# Side-chain swaps in a nanobody directed at a stage 0 sporulation protein A homolog

The surface that the nanobody covered on its target, a stage 0 sporulation protein A homolog, comprised a helix near the N-terminus, the start of another helix and several neighbouring loops. It presented a mixture of hydrophobic, polar and charged side chains.

Target sequence: MGELKFVVVDDAVFMRTLIKRMIEENINYHVVGEGANGREAIEQAKRNQPDIMTLDITMPEMDGIMAIKEILEVSPATKIIMVSAMGQQAMVIDAIKMGAKDFIVKPFDKTRVQQAIENVINL

Starting nanobody: QLQLVESGGGLVQAGGSLRLSCTASGSTDDMGWFRQGPGKEREFVAYILVGSGYTYYADSVKGRFTISRDNAKNTLYLQMNSLKSEDTAVYYCAVYSYPYSRHYEVWGKGTRVTVSS

Predicted structure:
């Protein structure tokens, strides 16, 4: 019944802003934090205890996969949706093994974002 | 390095129209328009996917603004109709590119649009 809290993590301002807008088209969804790398993802998870985090795989310093375990340690109820580029299937598989719940492949439209949210909302 | 040059901004009366252009120095992938109004955070305006041509608009501009791209000219457009004072902002063209599991973004320097009552 619910309002849901989101954190959006991507090193590109373009993509963070786009994903945030697509999420917040649902008035019950609130982006409460943003991050630009795996370290910031962990900090945002700890600070905000989000219901859902969108987490980019490809980040220059620390990829999102390396952050997953610590995110789930500091925020165990957070559902992680990976955001990947084409050609990252092996990394997506690794992320799922580490505890991510779904994934979205770039490029995507609003429908794919909303569907990924719905896929994880009741897990 | 890819460069983006915006043009077409200016002063316009409420109800009027402007067409913004953004020319890229080379081939691009996904492109979009963003804006930053006085005292506000940068916000999304419109987005176009490479290939499919899927377009997506912020609710505040839907039905009034049209994004389009001329691939042969590497140029992105934003047709802005029925302008309102709240559309006053610096408008930024941006490219998001994701070749082969890498990504990068490029931003233009912006073009100012002022809508007077």
């Amino acid at each position: 019944m619910g309002e849901l809290k989101f954190v959006v993590v991507d090193d590109a301002v373009f993509m963070r802003t786009l994903i945030k807008r697509m999420i917040e088209e649902n008035i019950n969804y609130h982006v409460v934090g943003e991050g630009a790398n795996g370290r910031e993802a962990i900090e945002q998870a700890k600070r905000n205890q989000p219901d859902i985090m969108t987490l980019d795989i490809t980040m220059p310093e620390m990829d999102g996969i390396m952050a997953i375990k610590e995110i789930l340690e500091v925020s165990p109820a957070t559902k992680i949706i990976m955001v990947s580029a084409m050609g990252q299937q092996a990394m997506v598989i690794d992320a799922i093994k580490m505890g991510a719940k779904d994934f979205i492949v770039k490029p995507f439209d609003k429908t794919r974002v909303q569907q990924a949210i719905e896929n994880v909302i009741n897990l | 390095q890819l460069q983006l040059v915006e043009s077409g901004g200016g002063l316009v009366q409420a109800g009027g129209s402007l067409r913004l252009s953004c020319t890229a120095s080379g081939s691009t992938d996904d492109m979009g328009w963003f804006r930053q109004g006085p005292g506000k955070e940068r916000e999304f305006v419109a987005y176009i996917l490479v290939g499919s041509g899927y377009t997506y608009y912020a609710d505040s501009v839907k039905g009034r603004f049209t994004i389009s791209r001329d691939n042969a000219k590497n140029t992105l457009y934003l047709q802005m109709n029925s302008l309102k004072s709240e559309d006053t902002a610096v408008y930024y063209c941006a490219v998001y590119s994701y070749p082969y599991s890498r990504h990068y973004e490029v931003w233009g320097k912006g073009t100012r649009v002022t809508v007077s009552s």

Residues were numbered sequentially along each chain, without an antibody numbering scheme. Each variant was made from, and compared with, the current lead, meaning the best design up to that point. All structures and outcomes were computational predictions, and none came from an assay.

## 1. Tyr54→Lys

The binder swap Tyr54→Lys was expected to reduce affinity relative to the starting design. Neither molecule could be placed reliably on the target, so contacts offered no explanation. The starting design remained the current lead.

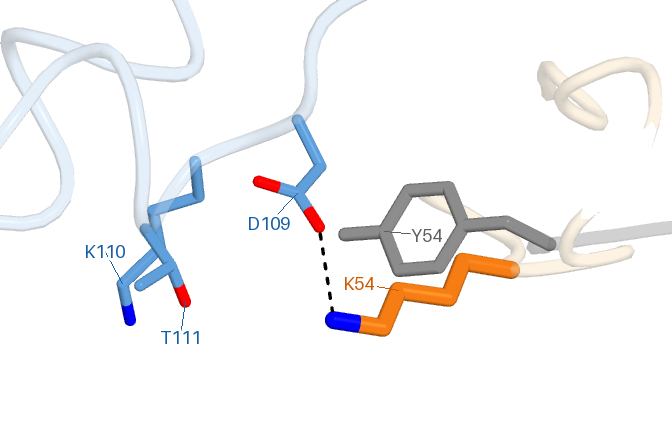
Tyr54→Lys, with the old side chain in gray, the new one in orange, and target Asp109, Lys110 and Thr111 in blue. Each close-up shows one of several predicted models, with close polar atoms joined by dashes; only those that persist from model to model count as bonds in the text.

## 2. Tyr56→Glu

Tyr56→Glu was expected to enhance affinity greatly. The binder now took up a defined position, with its Glu56 forming a salt bridge to target Arg21, although it also lay near the like charge of target Glu25. Pairing with the arginine probably helped to locate the binder on the helix. This variant became the current lead.

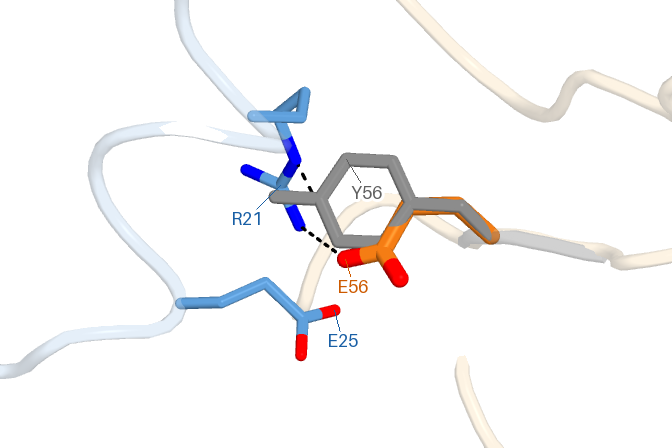
Tyr56→Glu beside target Arg21 and Glu25, with the old binder laid onto the new pose.

## 3. Glu56→Asn

A large further gain in affinity was expected from Glu56→Asn. The salt bridge gave way to a hydrogen bond and close packing between the asparagine and target Arg21. A neutral amide plausibly suited this spot because it could engage the arginine without being repelled by target Glu25.

Elsewhere, binder Leu49 and Tyr54 gained contact with target Met22 and Lys110, respectively, while binder His103 lost a hydrogen bond to target Lys106. Asn56 was carried forward.

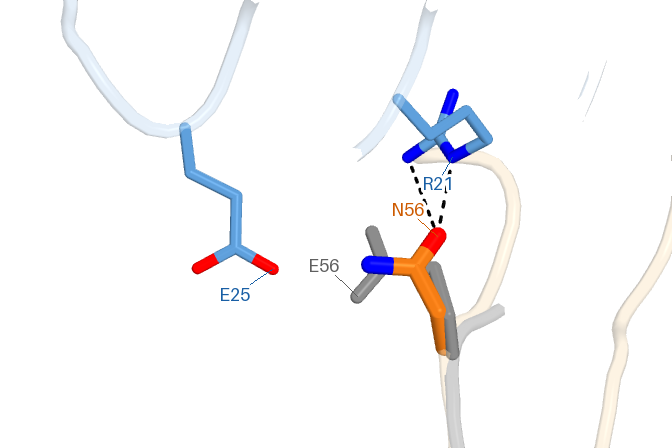
Glu56→Asn with target Arg21 and Glu25.

## 4. Leu49→Phe and Tyr54→Pro

Together, Leu49→Phe and Tyr54→Pro were expected to reduce affinity sharply. The leucine had rested against target Leu18 and Met22, whereas the phenylalanine met target Phe108. The tyrosine had hydrogen-bonded to target Glu25 and lain against Lys110, but proline made no persistent contact. Both positions thus let go of the helical surface, and either could have caused the decline. Neither swap was kept.

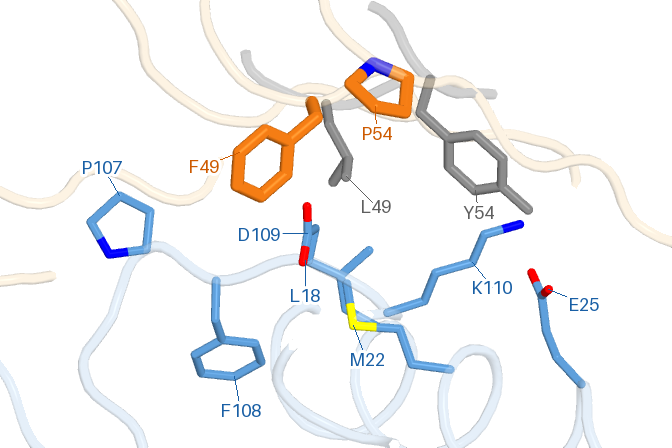
Leu49→Phe and Tyr54→Pro among target residues including Leu18, Met22, Glu25, Phe108 and Lys110.

## 5. Tyr47→Phe and Asn56→Tyr

The variant combining Tyr47→Phe and Asn56→Tyr had lower expected affinity than the current lead. Binder residue 47 still touched target Phe14 and Leu18 but exchanged Arg21 for Thr17. Binder residue 56 gave up its hydrogen bond to target Arg21 and settled against Leu18 and Met22.

The hydrogen bond from binder Tyr54 to target Glu25 also disappeared, along with some nearby packing. The new hydrophobic contacts may not have compensated for the lost polar ones, although the two effects could not be separated. The pair was discarded.

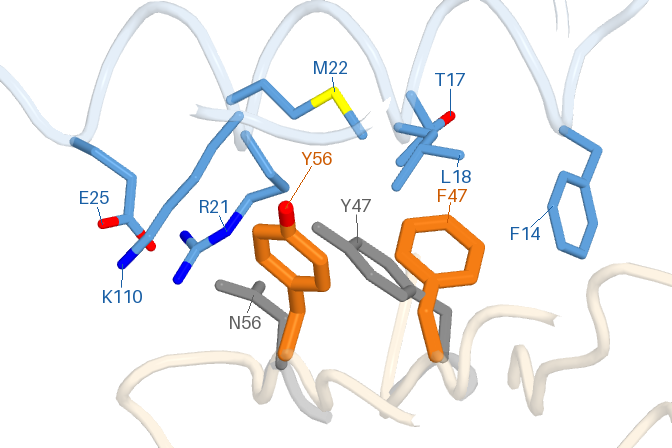
Tyr47→Phe and Asn56→Tyr with target Phe14, Thr17, Leu18, Arg21, Met22, Glu25 and Lys110.

## 6. Tyr47→Ile and Ser97→Arg

Tyr47→Ile, made together with Ser97→Arg, was expected to enhance affinity. Isoleucine preserved the contacts with target Phe14 and Leu18 but no longer reached Arg21, which gained a salt bridge to binder Asp59. Binder Tyr54 added packing against target Met22 and Glu25, while binder Asp30 and Leu49 lost touch with target Leu18 and Met22, respectively.

The smaller residue at position 47 may have freed the target arginine to pair with an acid. Binder residue 97 had no lasting target contact before or after, but an indirect contribution could not be excluded. Both swaps entered the current lead.

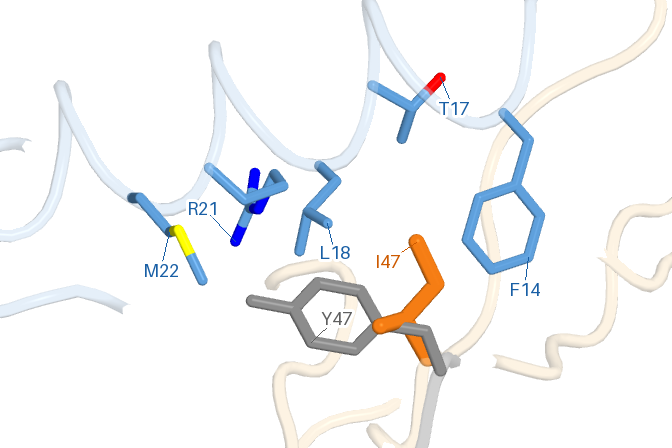
Tyr47→Ile with target Phe14, Thr17, Leu18, Arg21 and Met22.

## 7. Tyr96→Asn

Affinity was expected to fall with Tyr96→Asn. The tyrosine had spanned target Ala12, Phe14 and Met15 and hydrogen-bonded to Lys106, whereas asparagine retained only Phe14. Among other gains and losses, the salt bridge from binder Arg102 to target Asp11 broke. Asparagine was probably too short to fill this site, and Tyr96 was retained.

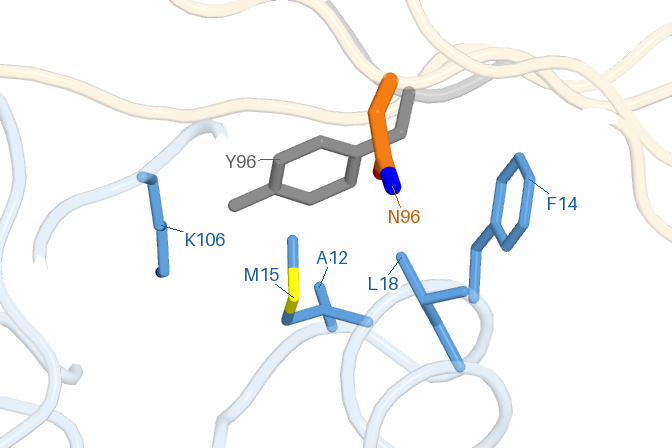
Tyr96→Asn with target Ala12, Phe14, Met15, Leu18 and Lys106.

## 8. Tyr96→Met

At the same position, Tyr96→Met was expected to reduce affinity. Methionine maintained the packing against target Ala12, Phe14 and Met15 but lacked the hydrogen bond to Lys106. This suggested that hydrophobic bulk alone could not replace a ring bearing a hydroxyl. Other contacts shifted too, however, and binder Arg102 again parted from target Asp11. The current lead was unchanged.

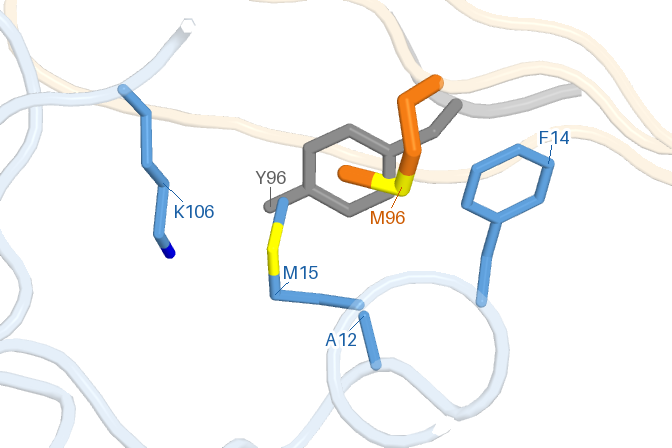
Tyr96→Met with target Ala12, Phe14, Met15 and Lys106.

## 9. Tyr98→Ile

Tyr98→Ile was expected to reduce affinity substantially and was not adopted. Both side chains lay against target Lys106 and Pro107, but only tyrosine also reached Met15. The long aromatic side chain appeared to bridge the target's loop and helix in a way that isoleucine could not.

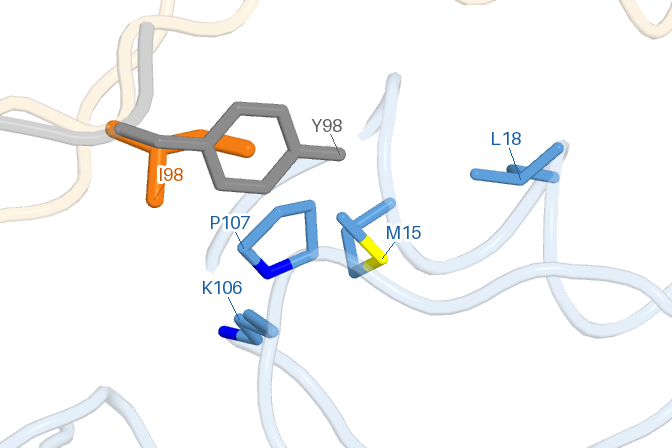
Tyr98→Ile with target Met15, Leu18, Lys106 and Pro107.

## 10. Asp30→Ser

For Asp30→Ser, the expected reduction in affinity was large. Serine touched target Phe14, as aspartate had, while binder Arg102 lost its salt bridge to target Asp11. That bridge had also broken in the less damaging variants at position 96, so the contacts did not account well for the size of the effect. Asp30 stayed.

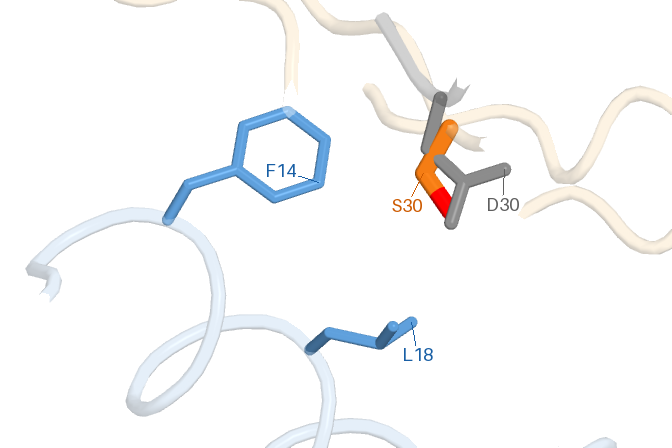
Asp30→Ser with target Phe14 and Leu18.

## 11. Tyr54→Gln

The swap Tyr54→Gln was expected to lower affinity. Tyrosine had nestled against target Met22, Glu25 and Lys110 and hydrogen-bonded to Glu25, whereas glutamine merely grazed target Asp109 and Lys110. A flexible amide was probably a poor substitute for the broad ring and its hydroxyl, and the variant was set aside.

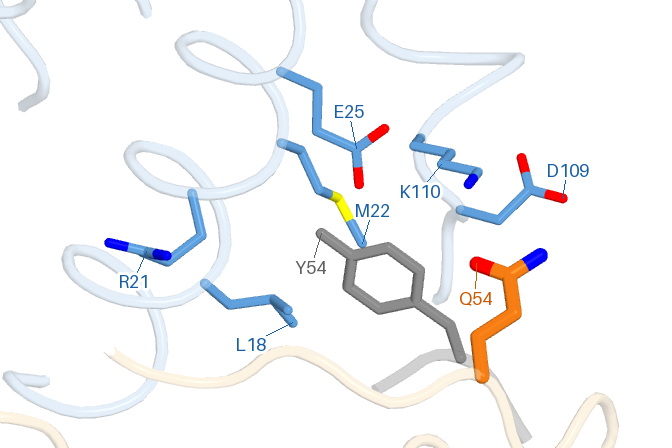
Tyr54→Gln with target Leu18, Arg21, Met22, Glu25, Asp109 and Lys110.

## 12. Gly32→Asp

A steep drop in affinity was expected from Gly32→Asp. Glycine had only brushed target Phe14, and with aspartate no reliable binding arrangement was found. Either added bulk or a charge beside the hydrophobic ring could have been responsible. The swap was rejected.

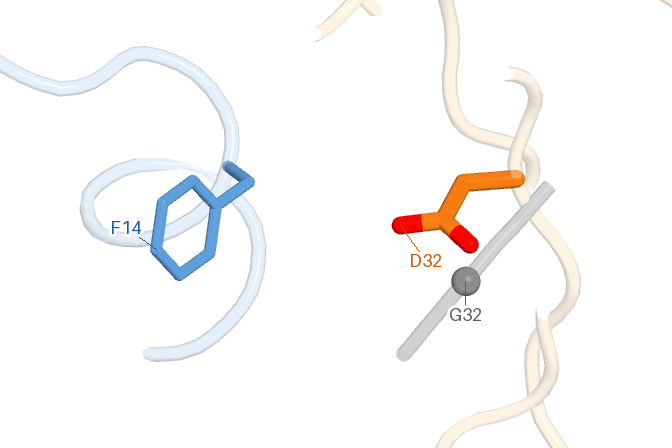
Gly32→Asp beside target Phe14.

## 13. Gly32→Ala

Gly32→Ala was expected to reduce affinity severely. Adding just a methyl group near target Phe14 left the binder's placement uncertain. This pointed to a lack of room, or a need for glycine's backbone flexibility, more than to charge. The current lead kept Gly32.

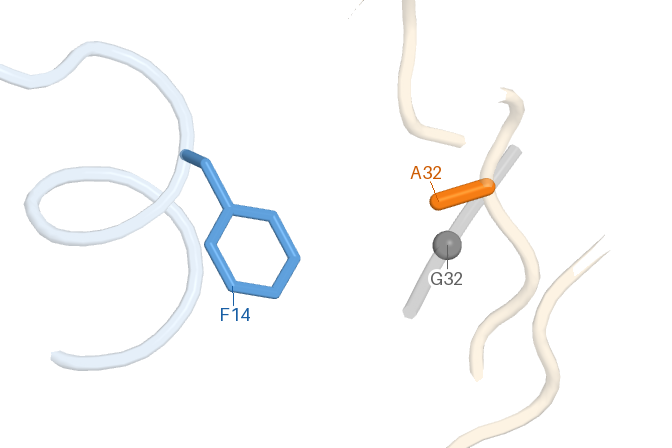
Gly32→Ala beside target Phe14.

## 14. Tyr96→Ala and Tyr98→Arg

In combination, Tyr96→Ala and Tyr98→Arg were expected to reduce affinity greatly. The two tyrosines had covered target Ala12, Phe14, Met15, Lys106 and Pro107, and the variant yielded no dependable complex. Removing both rings probably stripped away much of the central packing, although the share due to each was unknown. Neither swap was carried forward.

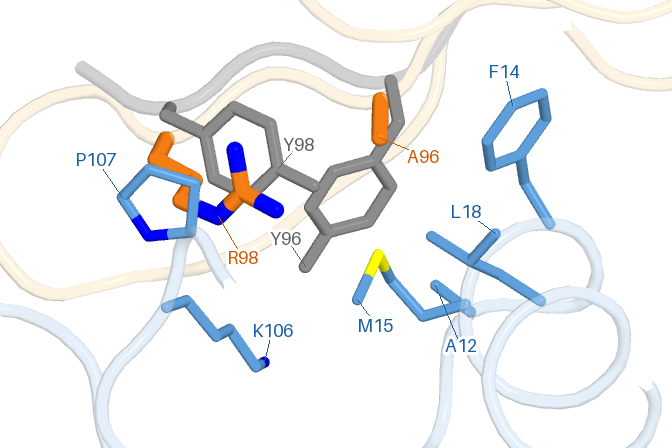
Tyr96→Ala and Tyr98→Arg with target Ala12, Phe14, Met15, Leu18, Lys106 and Pro107.

## 15. Tyr98→Leu

With Tyr98→Leu, expected affinity fell far below that of the current lead. Like isoleucine, leucine held on to target Lys106 and Pro107 but lost Met15. The agreement between the two isomers suggested that reach or aromatic shape mattered more than the position of the branch. Tyr98 remained.

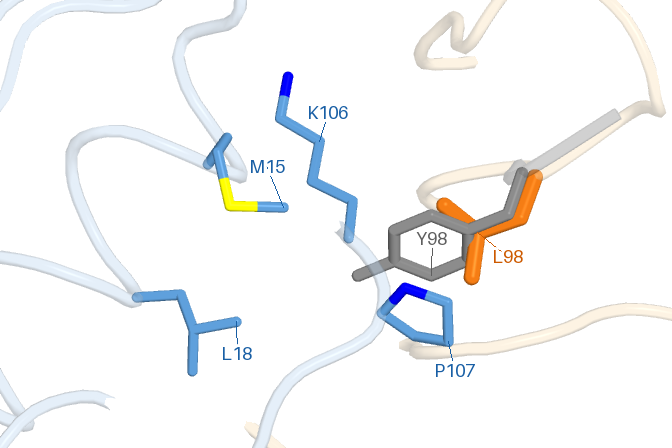
Tyr98→Leu with target Met15, Leu18, Lys106 and Pro107.

## 16. Gly32→Lys

Gly32→Lys was expected to weaken binding markedly and was discarded. A long, charged side chain replaced the glycine next to target Phe14, and the binder could no longer be positioned with confidence. Acidic, small neutral and basic replacements had all behaved alike, consistent with a steric or backbone constraint.

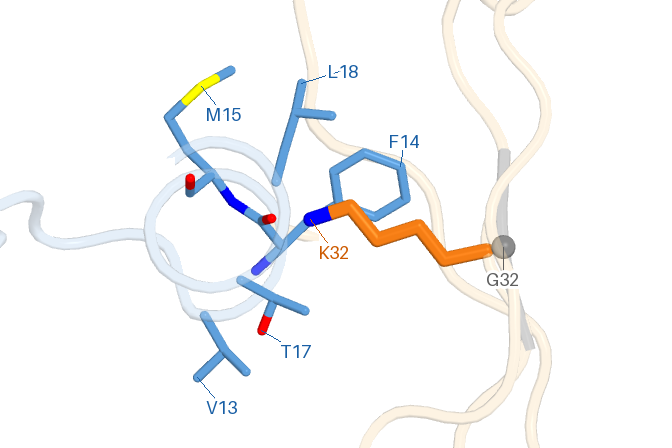
Gly32→Lys near target Val13, Phe14, Met15, Thr17 and Leu18, with the variant laid onto the earlier design's pose.

## 17. Leu49→Asp and Tyr100→His

Reduced affinity was expected when Leu49→Asp was paired with Tyr100→His. Leucine's contact with target Leu18 gave way to glancing approaches by aspartate to target Met22, Phe108 and Asp109. Tyrosine had rested on target Gly87, whereas histidine only skimmed target Met86. An acid was plausibly ill suited to hydrophobic and acidic neighbours, but both positions lost packing and neither could be singled out. The current lead stood.

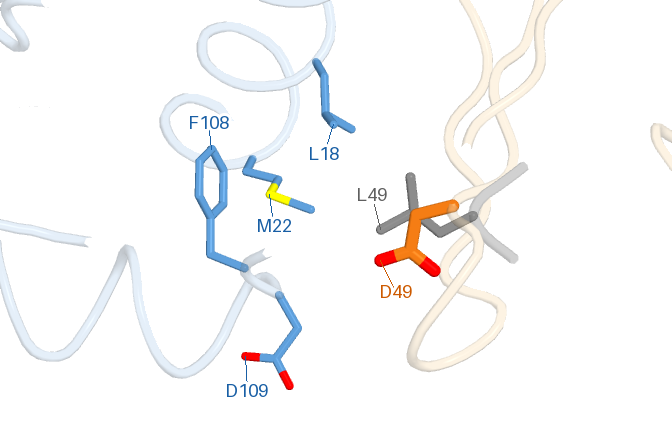
Leu49→Asp with target Leu18, Met22, Phe108 and Asp109.

## 18. His103→Asn

His103→Asn was expected to leave affinity essentially unchanged. Asparagine sat against target Ala85 and Lys106 as histidine had, suggesting that the ring was dispensable. Among other shifts, binder Ser101 gained a backbone hydrogen bond to target Met86, and binder Arg102 lost its salt bridge to target Asp11, which therefore seemed not to be essential. The swap was not adopted.

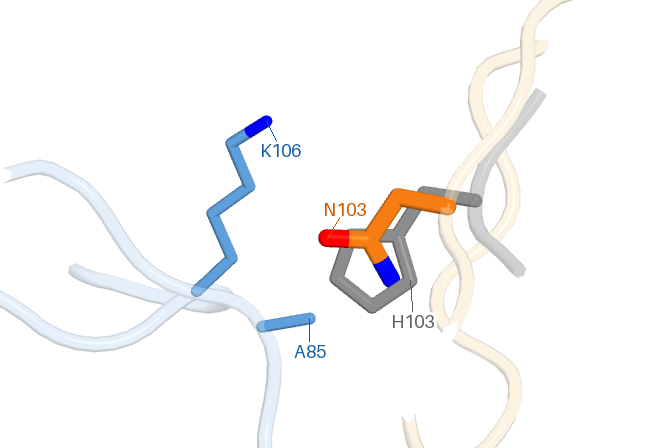
His103→Asn with target Ala85 and Lys106.

## Final design and target preferences

Variant 6 was the best overall. It differed from the start by Tyr47→Ile, Tyr56→Asn and Ser97→Arg, and had a confidently modelled interface and much higher expected affinity.

Final nanobody: QLQLVESGGGLVQAGGSLRLSCTASGSTDDMGWFRQGPGKEREFVAIILVGSGYTNYADSVKGRFTISRDNAKNTLYLQMNSLKSEDTAVYYCAVYRYPYSRHYEVWGKGTRVTVSS

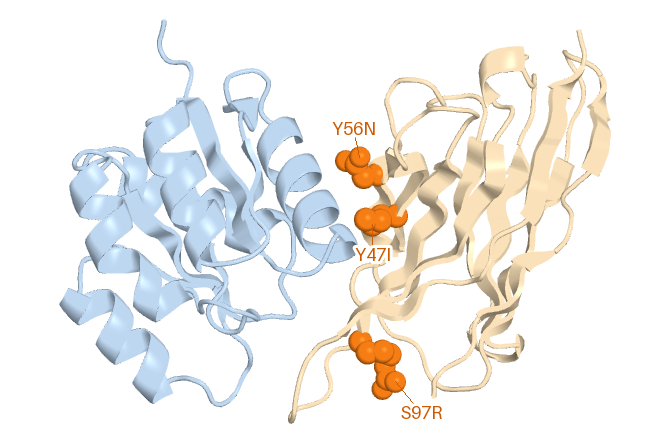
The whole final complex, with the target in pale blue, the binder in pale orange and the side chains that differ from the start as orange spheres.

The predictions favored hydrophobic cover for target Phe14 and Leu18, supplied by binder residues including Phe34, Ile47, Leu49 and Ala94, with glycine alongside at position 32. They also favored three binder tyrosines: Tyr96 to span target Ala12, Phe14 and Met15 while bonding to Lys106, Tyr98 to link target Met15 with Lys106 and Pro107, and Tyr54 to engage target Met22, Glu25 and Lys110.

At the oppositely charged target pair Arg21 and Glu25, the preferred arrangement was a neutral amide at binder position 56, with binder Asp59 pairing with the arginine. Aspartate was favored over serine at binder position 30 for unclear reasons, whereas position 103 accepted either histidine or asparagine.

In the binder, the predictions argued against adding a side chain at position 32, placing a branched aliphatic residue at 98, or giving up tyrosine at 54 or 96. Phenylalanine and aspartate at 49 also looked unfavorable, although each was examined only alongside another swap.